Target, the HTH-type transcriptional regulator MgrA from Planctomycetia: MTVDDTISMRLRRAYLTMHRAAQAHFAEFGVTVDQYVLLSVLADAEGIIQTELSERMSSDANTIGAMLRLLEQKQLVRREASETDRRAQRVYLTTIGKRLQKKLVRHSSQIHQTLEAALTPRKKQTLMKGLEEITQALQ

Starting nanobody, numbered sequentially along the chain: QVQLQESGGGLVQPGGSLRLSCAASGSILSFDVLGWYRQAPGKQRELVAAIDSGSGTYYADSVKGRFTISRDNAKNTVYLQMNSLKPEDTAVYYCTALRFPGGAKYWGQGTQVTVSS

Predicted complex (target, then binder):
């Protein structure tokens, strides 16, 4: 068995390939793919505490802080101090951020359409179950 | 593992300029955020400047208008042009590169910048 035949390396290769394609696409809208993911998390959870956002992004405070400063400079997000702990910051989409996030969702469908076309419905369902089982096994 | 190596630090007089370089062992296009932090003796490390792949930039208020972050994708290098240097800019400057998901974060070893008469 080579390293390339492991489940982990196959997941890594597939993910990085998809990530590169998405990154080139989102650059046309002035954001990175991970900035798009962050905006999408905020669309689901407005006012999330910054430390909680870090956990949802599987990232650390310094990385999320740098990302938020870039997004604030672009006027896509804003932060407010929490009433109960002024060191805790809540993160919101701006009106511009909400509009851009919705636009990015519409334009992200090309990659998802490519993935859907690459797999039969049965293979897709089996893959989705397998990915969920792997995630749960490693929790 | 990506390696980052800073260069261009040194001793400079107030009002002078320096250009820091950060060479990456791989393509910088694979990172979402590239940046510079600094740490002065007895102080917390602070983000000085950041640049993303969409050409967005961020600068700390203390350096805005004086420092410029840029990148050369062909050379896999990030630069910090520091003009109008002040003694309070004295610090070790660290290059960083961030990749999602998982928040992979890479740090250079740091380069000393000293602004003194």
């Amino acid at each position: 068995m080579t390293v390339d035949d492991t489940i982990s390396m196959r997941l890594r290769r597939a993910y990085l390939t998809m990530h590169r394609a998405a990154q080139a696409h989102f650059a046309e809208f002035g954001v990175t793919v991970d900035q798009y993911v962050l905006l999408s998390v905020l669309a689901d959870a407005e006012g999330i505490i910054q430390t909680e956002l870090s956990e949802r992004m599987s990232s650390d405070a310094n990385t999320i802080g740098a990302m938020l400063r870039l997004l604030e400079q672009k006027q896509l997000v804003r932060r407010e101090a929490s009433e109960t702990d002024r060191r805790a910051q809540r993160v919101y989409l701006t009106t511009i951020g909400k509009r851009l996030q919705k636009k990015l969702v519409r334009h992200s469908s090309q990659i998802h359409q490519t993935l859907e076309a690459a797999l039969t419905p049965r293979k897709k369902q089996t893959l989705m179950k397998g990915l969920e089982e792997i995630t749960q096994a490693l929790q | 593992q990506v390696q980052l190596q800073e260069s261009g630090g040194g001793l400079v007089q107030p009002g002078g300029s320096l250009r820091l370089s950060c060479a990456a062992s791989g393509s910088i296009l694979s990172f979402d955020v590239l940046g510079w932090y600094r740490q002065a003796p007895g102080k917390q490390r602070e983000l000085v400047a950041a640049i993303d792949s969409g050409s967005g930039t961020y600068y700390a208020d203390s350096v805005k208008g004086r420092f410029t972050i840029s990148r050369d994708n062909a050379k896999n290098t990030v630069y910090l042009q520091m003009n109008s240097l002040k003694p309070e800019d004295t610090a070790v400057y660290y290059c960083t590169a961030l990749r999602f998901p998982g928040g992979a974060k890479y740090w250079g070893q740091g380069t000393q910048v000293t602004v003194s008469s």

All structures and binding outcomes here are a model's predictions, not measurements.

## Trial 1: CDR3 tyrosines

F100Y+G103Y added a hydroxyl and a new aromatic ring to the nanobody's CDR3. The parent, meaning the best design so far, was the starting sequence, which the model could not place confidently on MgrA, so neither old residue had known contacts. Predicted binding was reduced. The variant had no reliable pose either, leaving the cause unclear.

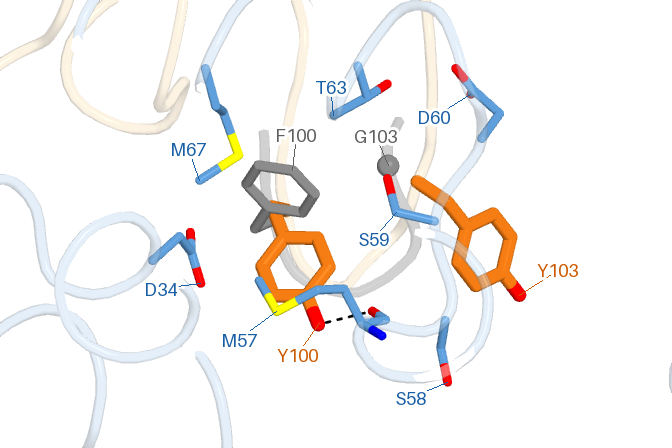
F100Y+G103Y with target D34, M57 and M67, showing old side chains in gray, new ones in orange and target residues in blue. Here and below, any dashes link polar atoms that lie close in one sampled model; the text follows the consensus of the predictions, so the two can differ.

## Trial 2: CDR3 positions 100 to 102

F100Y+P101V+G102K rewrote three consecutive residues whose partners were unknown. The variant was a poorer predicted binder, and its placement stayed uncertain. Replacing proline and glycine can reshape a loop, but no contacts supported that explanation.

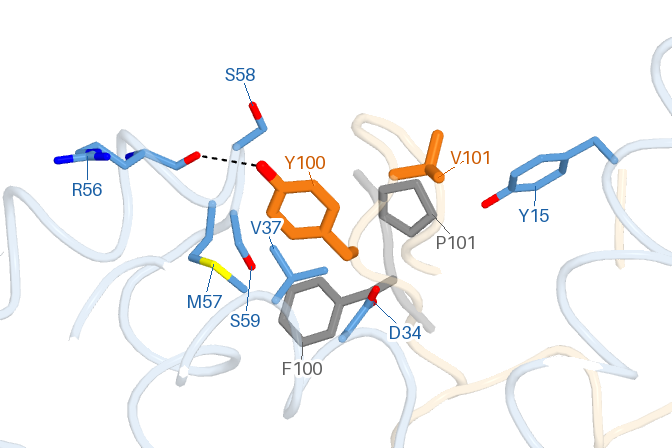
F100Y+P101V with target Y15, D34, V37 and M57.

## Trial 3: Proline and leucine

D52P+F100L removed a CDR2 charge and a CDR3 ring, neither with an established contact. The pair was predicted to be deleterious. Without a trustworthy pose, the two effects could not be separated.

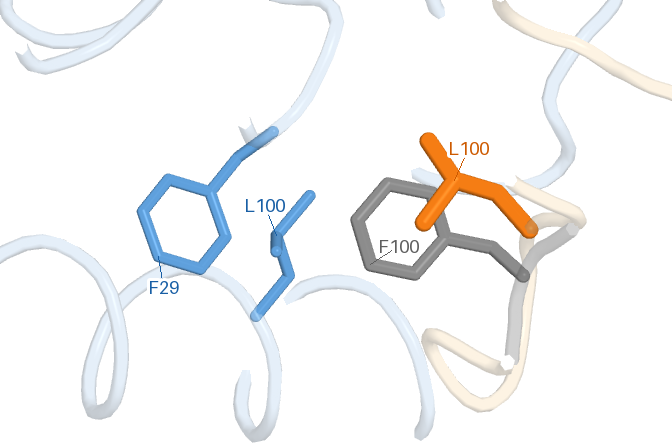
F100L with target F29 and L100, the old binder laid onto the new pose.

## Trial 4: Two aromatic positions

Y58E+F100W made a CDR2 tyrosine acidic and enlarged the ring at binder position 100. What either had touched was unknown. The edits were predicted to impair binding, and no clear interface emerged to show why.

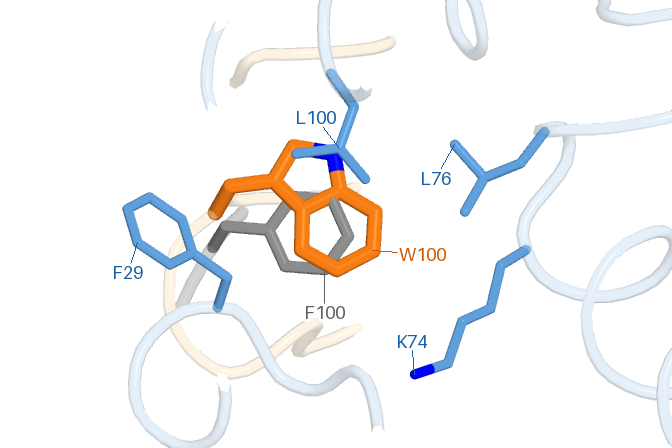
F100W with target F29, K74, L76 and L100, the old binder laid onto the new pose.

## Trial 5: Acids in CDR2

G54D+T57E put negative charges at two small, neutral residues with no assigned partners. By the model, this variant was less likely to bind. Neither acid could be placed against MgrA with confidence.

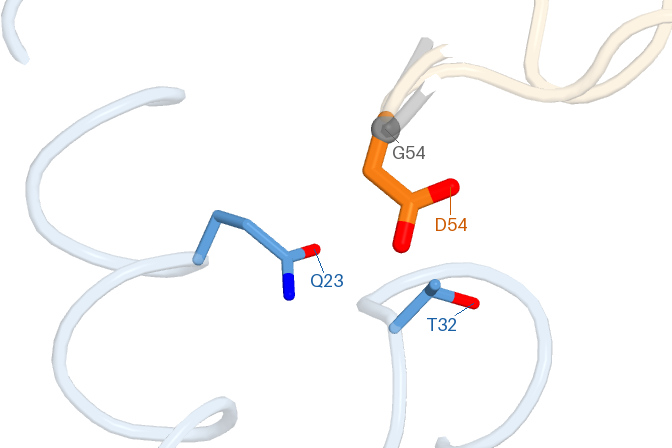
G54D with target Q23 and T32, the old binder laid onto the new pose.

## Trial 6: A pair of asparagines

A50N+K105N introduced amides into CDR2 and CDR3, replacing residues of undetermined role. Predicted binding was reduced. Amides can donate and accept hydrogen bonds, but the pose was too uncertain to reveal any.

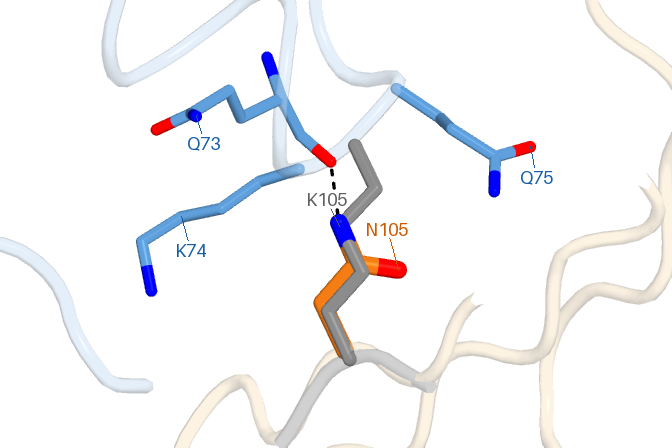
K105N with target Q73, K74 and Q75, the old binder laid onto the new pose.

## Trial 7: Edits in CDR2 and CDR3

S53D+Y58N+G103Y made CDR2 more polar and CDR3 bulkier, again at sites without known contacts. The combination was predicted to be deleterious, and the unresolved interface offered no explanation.

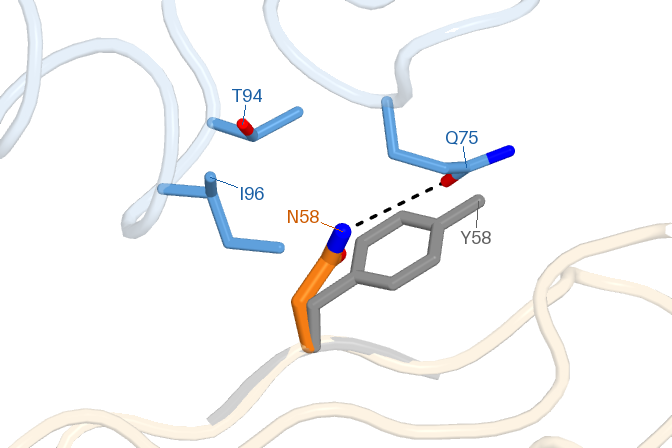
Y58N with target Q75, T94 and I96, the old binder laid onto the new pose.

## Trial 8: One edit in each loop

F31I+Y58E+K105F removed rings from CDR1 and CDR2 and added one to CDR3. None of the old residues had a dependable partner. The result was a poorer predicted binder that also lacked a settled pose, so the starting sequence remained the parent.

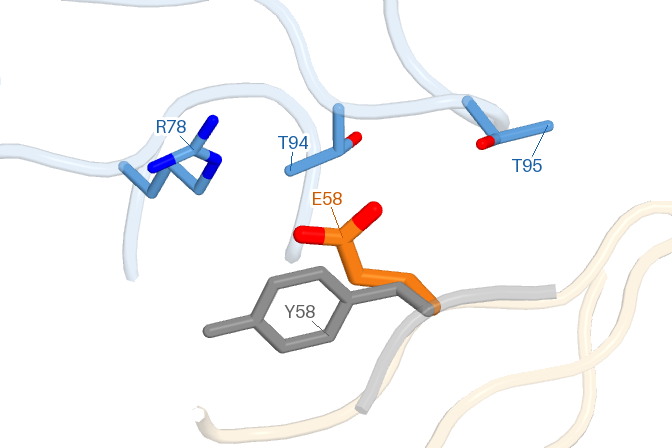
Y58E with target R78, T94 and T95, the old binder laid onto the new pose.

## Trial 9: CDR3 positions 99 and 100

R99D+F100L reversed a charge and replaced the neighboring ring with a branched aliphatic side chain. The old residues' contacts were unknown. Predicted binding was greatly improved, and the variant became the parent.

A defined pose appeared. Binder L100 packed against target D34, V37, M57 and M67, while its backbone hydrogen-bonded to target D34 and S59. Leucine plausibly suited this largely nonpolar patch. Binder D99, however, sat near the like-charged target D34, so its contacts did not explain the gain. F100L had also been present in trial 3, alongside D52P, and neither edit here could take sole credit.

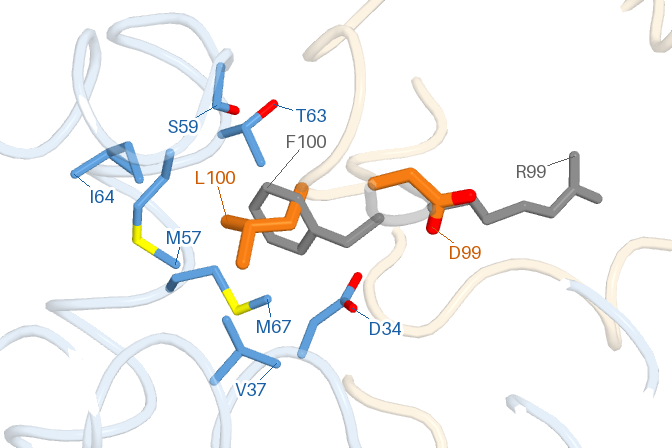
F100L+R99D with target D34, V37, M57, S59 and M67.

## Trial 10: Two CDR2 sites and G102

A50P+D52G+G102K changed three interface residues. Binder A50 had packed on target L70. Binder D52 had rested against target T32, hydrogen-bonded to Q35 and formed a salt bridge with K74, while binder G102 had shared a backbone hydrogen bond with target S58.

The edits were predicted to impair binding severely, and the model could no longer place the nanobody. Glycine cannot replace a carboxylate's interactions, making D52G a likely contributor, though the proline or lysine may also have disturbed the loops.

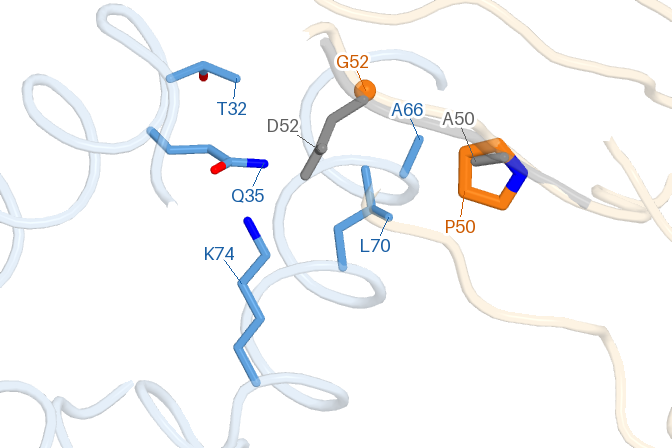
D52G+A50P with target T32, Q35, L70 and K74, the variant laid onto the parent's pose.

## Trial 11: CDR3 positions 98 and 101

L98V+P101R shortened one side chain and introduced a long, positive one. Binder L98 had packed against target N62 and T63, and binder P101 had only grazed target Y15, D34 and S58.

The variant was much less likely to bind, by the model, and its pose became unreliable. Valine may have fallen short of the target helix, or losing proline may have loosened CDR3.

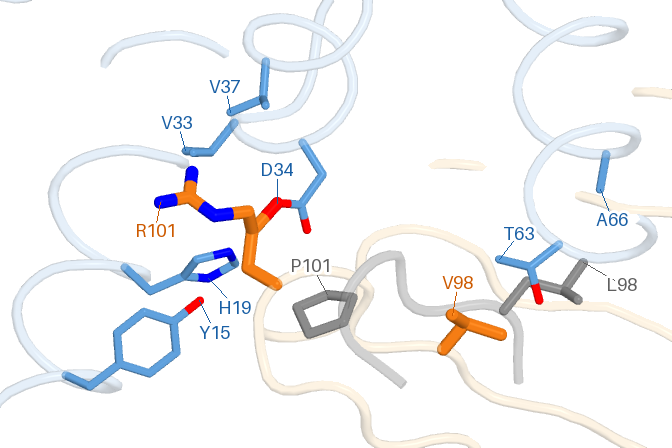
P101R+L98V with target Y15, D34 and T63.

## Trial 12: The CDR3 leucines

L98F+L100D replaced the leucine lying against target N62 and T63, and the one packed among target D34, V37, M57 and M67. Predicted binding was sharply reduced.

No dependable contacts remained. Aspartate at binder position 100 would have brought a charge into nonpolar surroundings beside the acidic target D34, a plausible penalty. The rigid ring at binder position 98 may also have fitted badly.

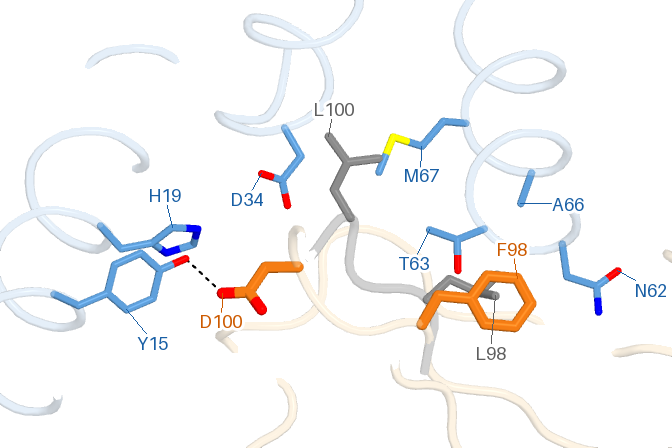
L100D+L98F with target D34, N62, T63 and M67.

## Trial 13: The far end of CDR2

G54P+T57V+Y58R altered two marginal contacts and a more substantial one. Binder G54 had brushed target T32, binder T57 had brushed target L70 and Q73, and binder Y58 had packed on target R69 and L70.

This was a far poorer predicted binder, with no credible pose. The new arginine could have repelled target R69 while giving up the ring's packing, and proline could have strained the CDR2 turn.

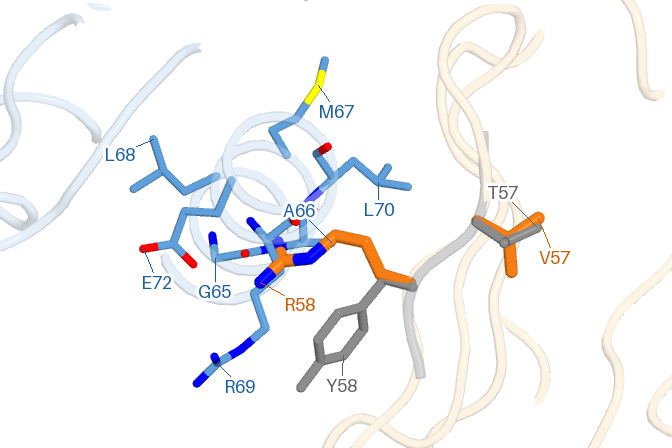
Y58R+T57V with target A66, R69 and L70, the variant laid onto the parent's pose.

## Trial 14: Hydrophobic exchanges

V33I+L98M lengthened two nonpolar side chains. Binder V33, in CDR1, had packed against target M67 and L70, and binder L98 against target N62 and T63. The pair was predicted to be beneficial and was carried forward.

Binder I33 kept both partners and added target A66, while binder M98 lay against target T63 and A66. Extra reach probably helped cover this helix face, and a flexible methionine may have fitted where valine or phenylalanine could not, though none was tested alone.

Elsewhere, binder L100 gained packing on target I64, binder P101 settled against target D34, and binder D99 lost its close approach to that acid. Binder D32 and Y37 stopped packing on target T32 and N62, respectively.

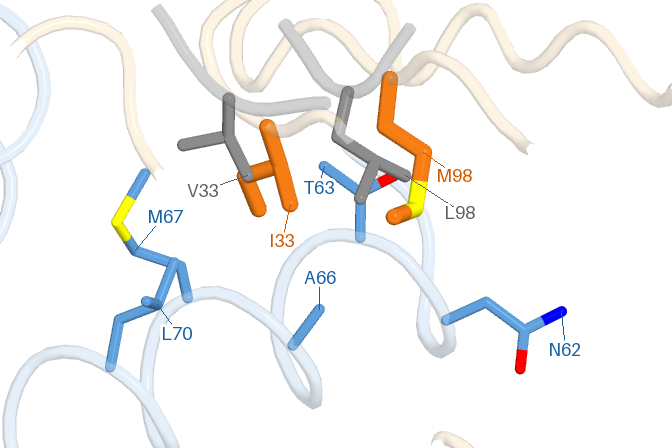
V33I+L98M with target T63, A66, M67 and L70.

## Trial 15: Smaller side chains

L29S+L100G+K105S trimmed three residues. Binder L29 had made no consistent contact, and binder K105 had packed on target N62. Binder L100 had packed among target D34, L38, M57, T63, I64 and M67, with a backbone hydrogen bond to target S59. Predicted binding was improved, and this design became the parent.

Neither S29 nor G100 of the binder touched MgrA consistently, but binder S105 hydrogen-bonded to target D60 and T63. Binder S53 gained a hydrogen bond to target Q23, and binder D32 and D52 gained packing on target T32 and L70, respectively. Binder D32 and P101 stopped packing on target D34, and binder G102 lost its backbone bond to target S58.

The short hydroxyl and a small shift in seating may have outweighed the lost leucine. Evidently a residue with many contacts could be dispensable, which suggested that the setback in trial 12 involved more than removing its packing.

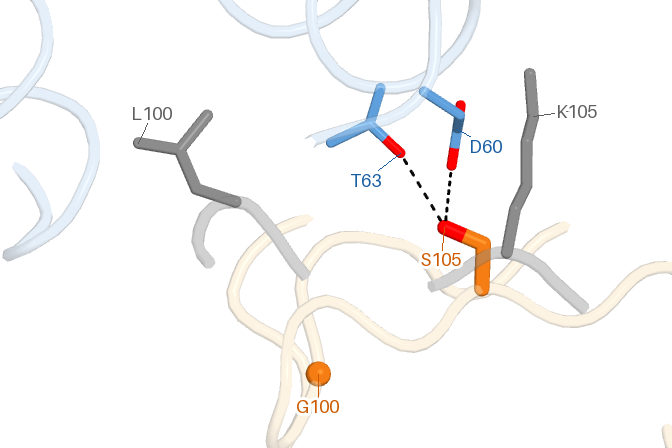
L100G+K105S with target D60 and T63, the old binder laid onto the new pose.

## Trial 16: Peripheral positions

G56L+T57I+G102D enlarged three lightly engaged residues. Binder G56 had skimmed target L70 and K74, binder T57 target L70 and Q73, and binder G102 target Y15. The edits were predicted to impair binding.

Binder L56 now packed on target L70 and K74, while I57 stayed marginal and D102 found no stable partner. Binder D52 lost both its packing on target L70 and its salt bridge to target K74. The leucine may have crowded out interactions worth more than its own.

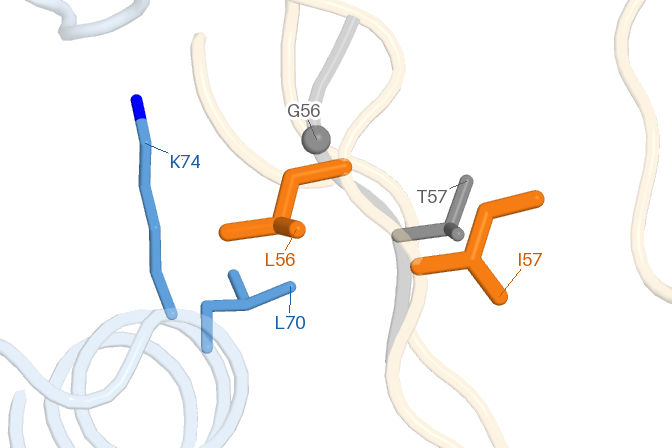
G56L+T57I with target L70 and K74.

## Trial 17: Glutamine and arginine

I33Q+S53R replaced the isoleucine packed on target A66, M67 and L70, and the serine hydrogen-bonded to target Q23. Predicted binding was essentially unchanged, and the parent was kept.

Binder Q33 still packed on target L70 and hydrogen-bonded to the backbone of target T63. Binder R53 packed on target Q23 instead of bonding to it. Packing and hydrogen bonding thus traded places at the two sites, perhaps balancing out.

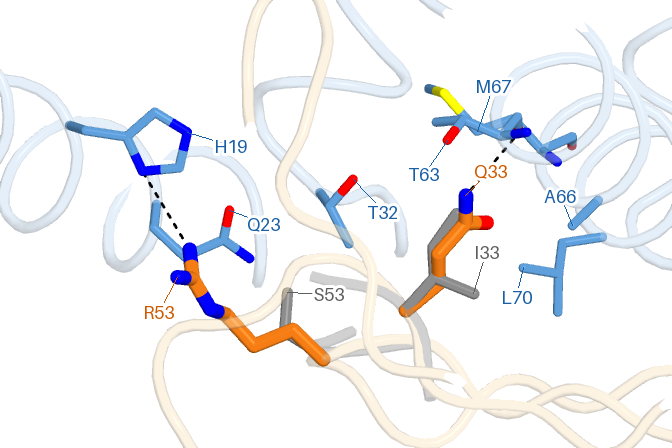
I33Q+S53R with target Q23, T63, A66, M67 and L70.

## Trial 18: Two serines and a tyrosine

S55G+Y58E+S105F changed binder S55, which had no lasting contact, binder Y58, which had packed on target R69 and L70, and binder S105, which had hydrogen-bonded to target D60 and T63. The combination was predicted to be strongly deleterious.

The pose dissolved into uncertainty. Phenylalanine could not supply serine's hydrogen bonds, and glutamate, although opposite in charge to target R69, lacked tyrosine's flat packing surface. Either loss could have mattered.

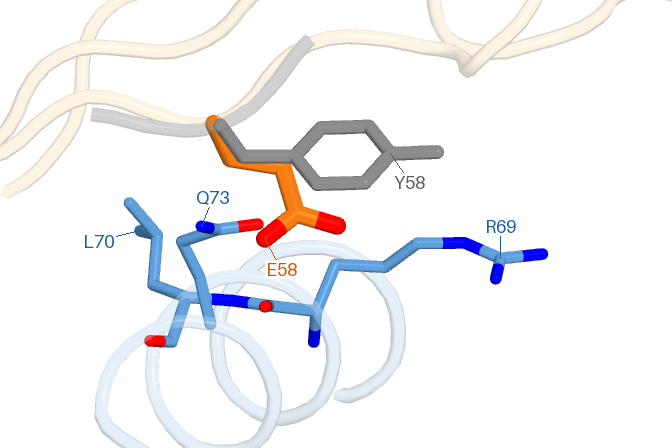
Y58E with target R69, L70 and Q73, the variant laid onto the parent's pose.

## The final design and its interface

The best design came from trial 15 and carried L29S+V33I+L98M+R99D+F100G+K105S relative to the start. It was a far better predicted binder, with a moderately confident interface.

Final sequence: QVQLQESGGGLVQPGGSLRLSCAASGSISSFDILGWYRQAPGKQRELVAAIDSGSGTYYADSVKGRFTISRDNAKNTVYLQMNSLKPEDTAVYYCTAMDGPGGASYWGQGTQVTVSS

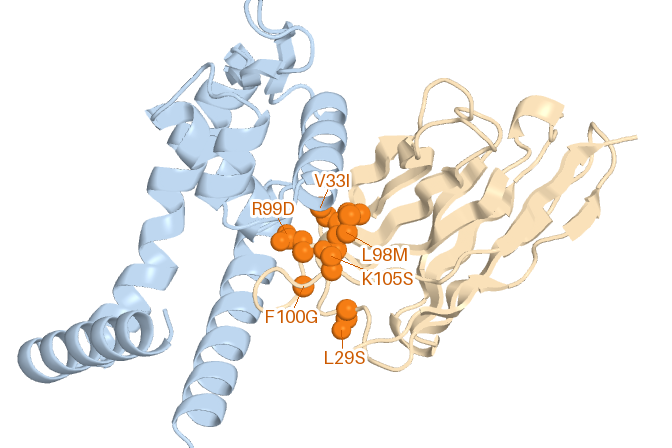
The final complex, with MgrA in pale blue, the nanobody in pale orange and side chains that differ from the start as orange spheres.

The predictions favored covering MgrA's helix face from N62 to L70 with medium-sized, mostly nonpolar side chains. Binder I33 and M98 met at target A66, with glutamine tolerated at position 33 in one combination. Binder A50 and Y58 packed on target L70, and the framework joined in: binder L47 lay on target A66 and R69, while binder W107 packed on target N62 and binder Y37 hydrogen-bonded to its backbone. Binder P101 added packing on target L16.

Around this patch, the model favored short polar side chains: aspartate at binder position 52 for target Q35 and K74, and serine at 105 for target D60 and T63. Serine at binder position 53 reached target Q23 but appeared replaceable, and position 100 needed no side chain in the final context. Binder D32 and D99 both ended near target D34, so their charges could not be read as a good match.

The predictions argued against removing binder D52, crowding it from position 56, giving up the ring at 58, or placing an acid at 100 or a bulky ring at 98 or 105. Because every trial combined edits, these remained inferences about individual positions.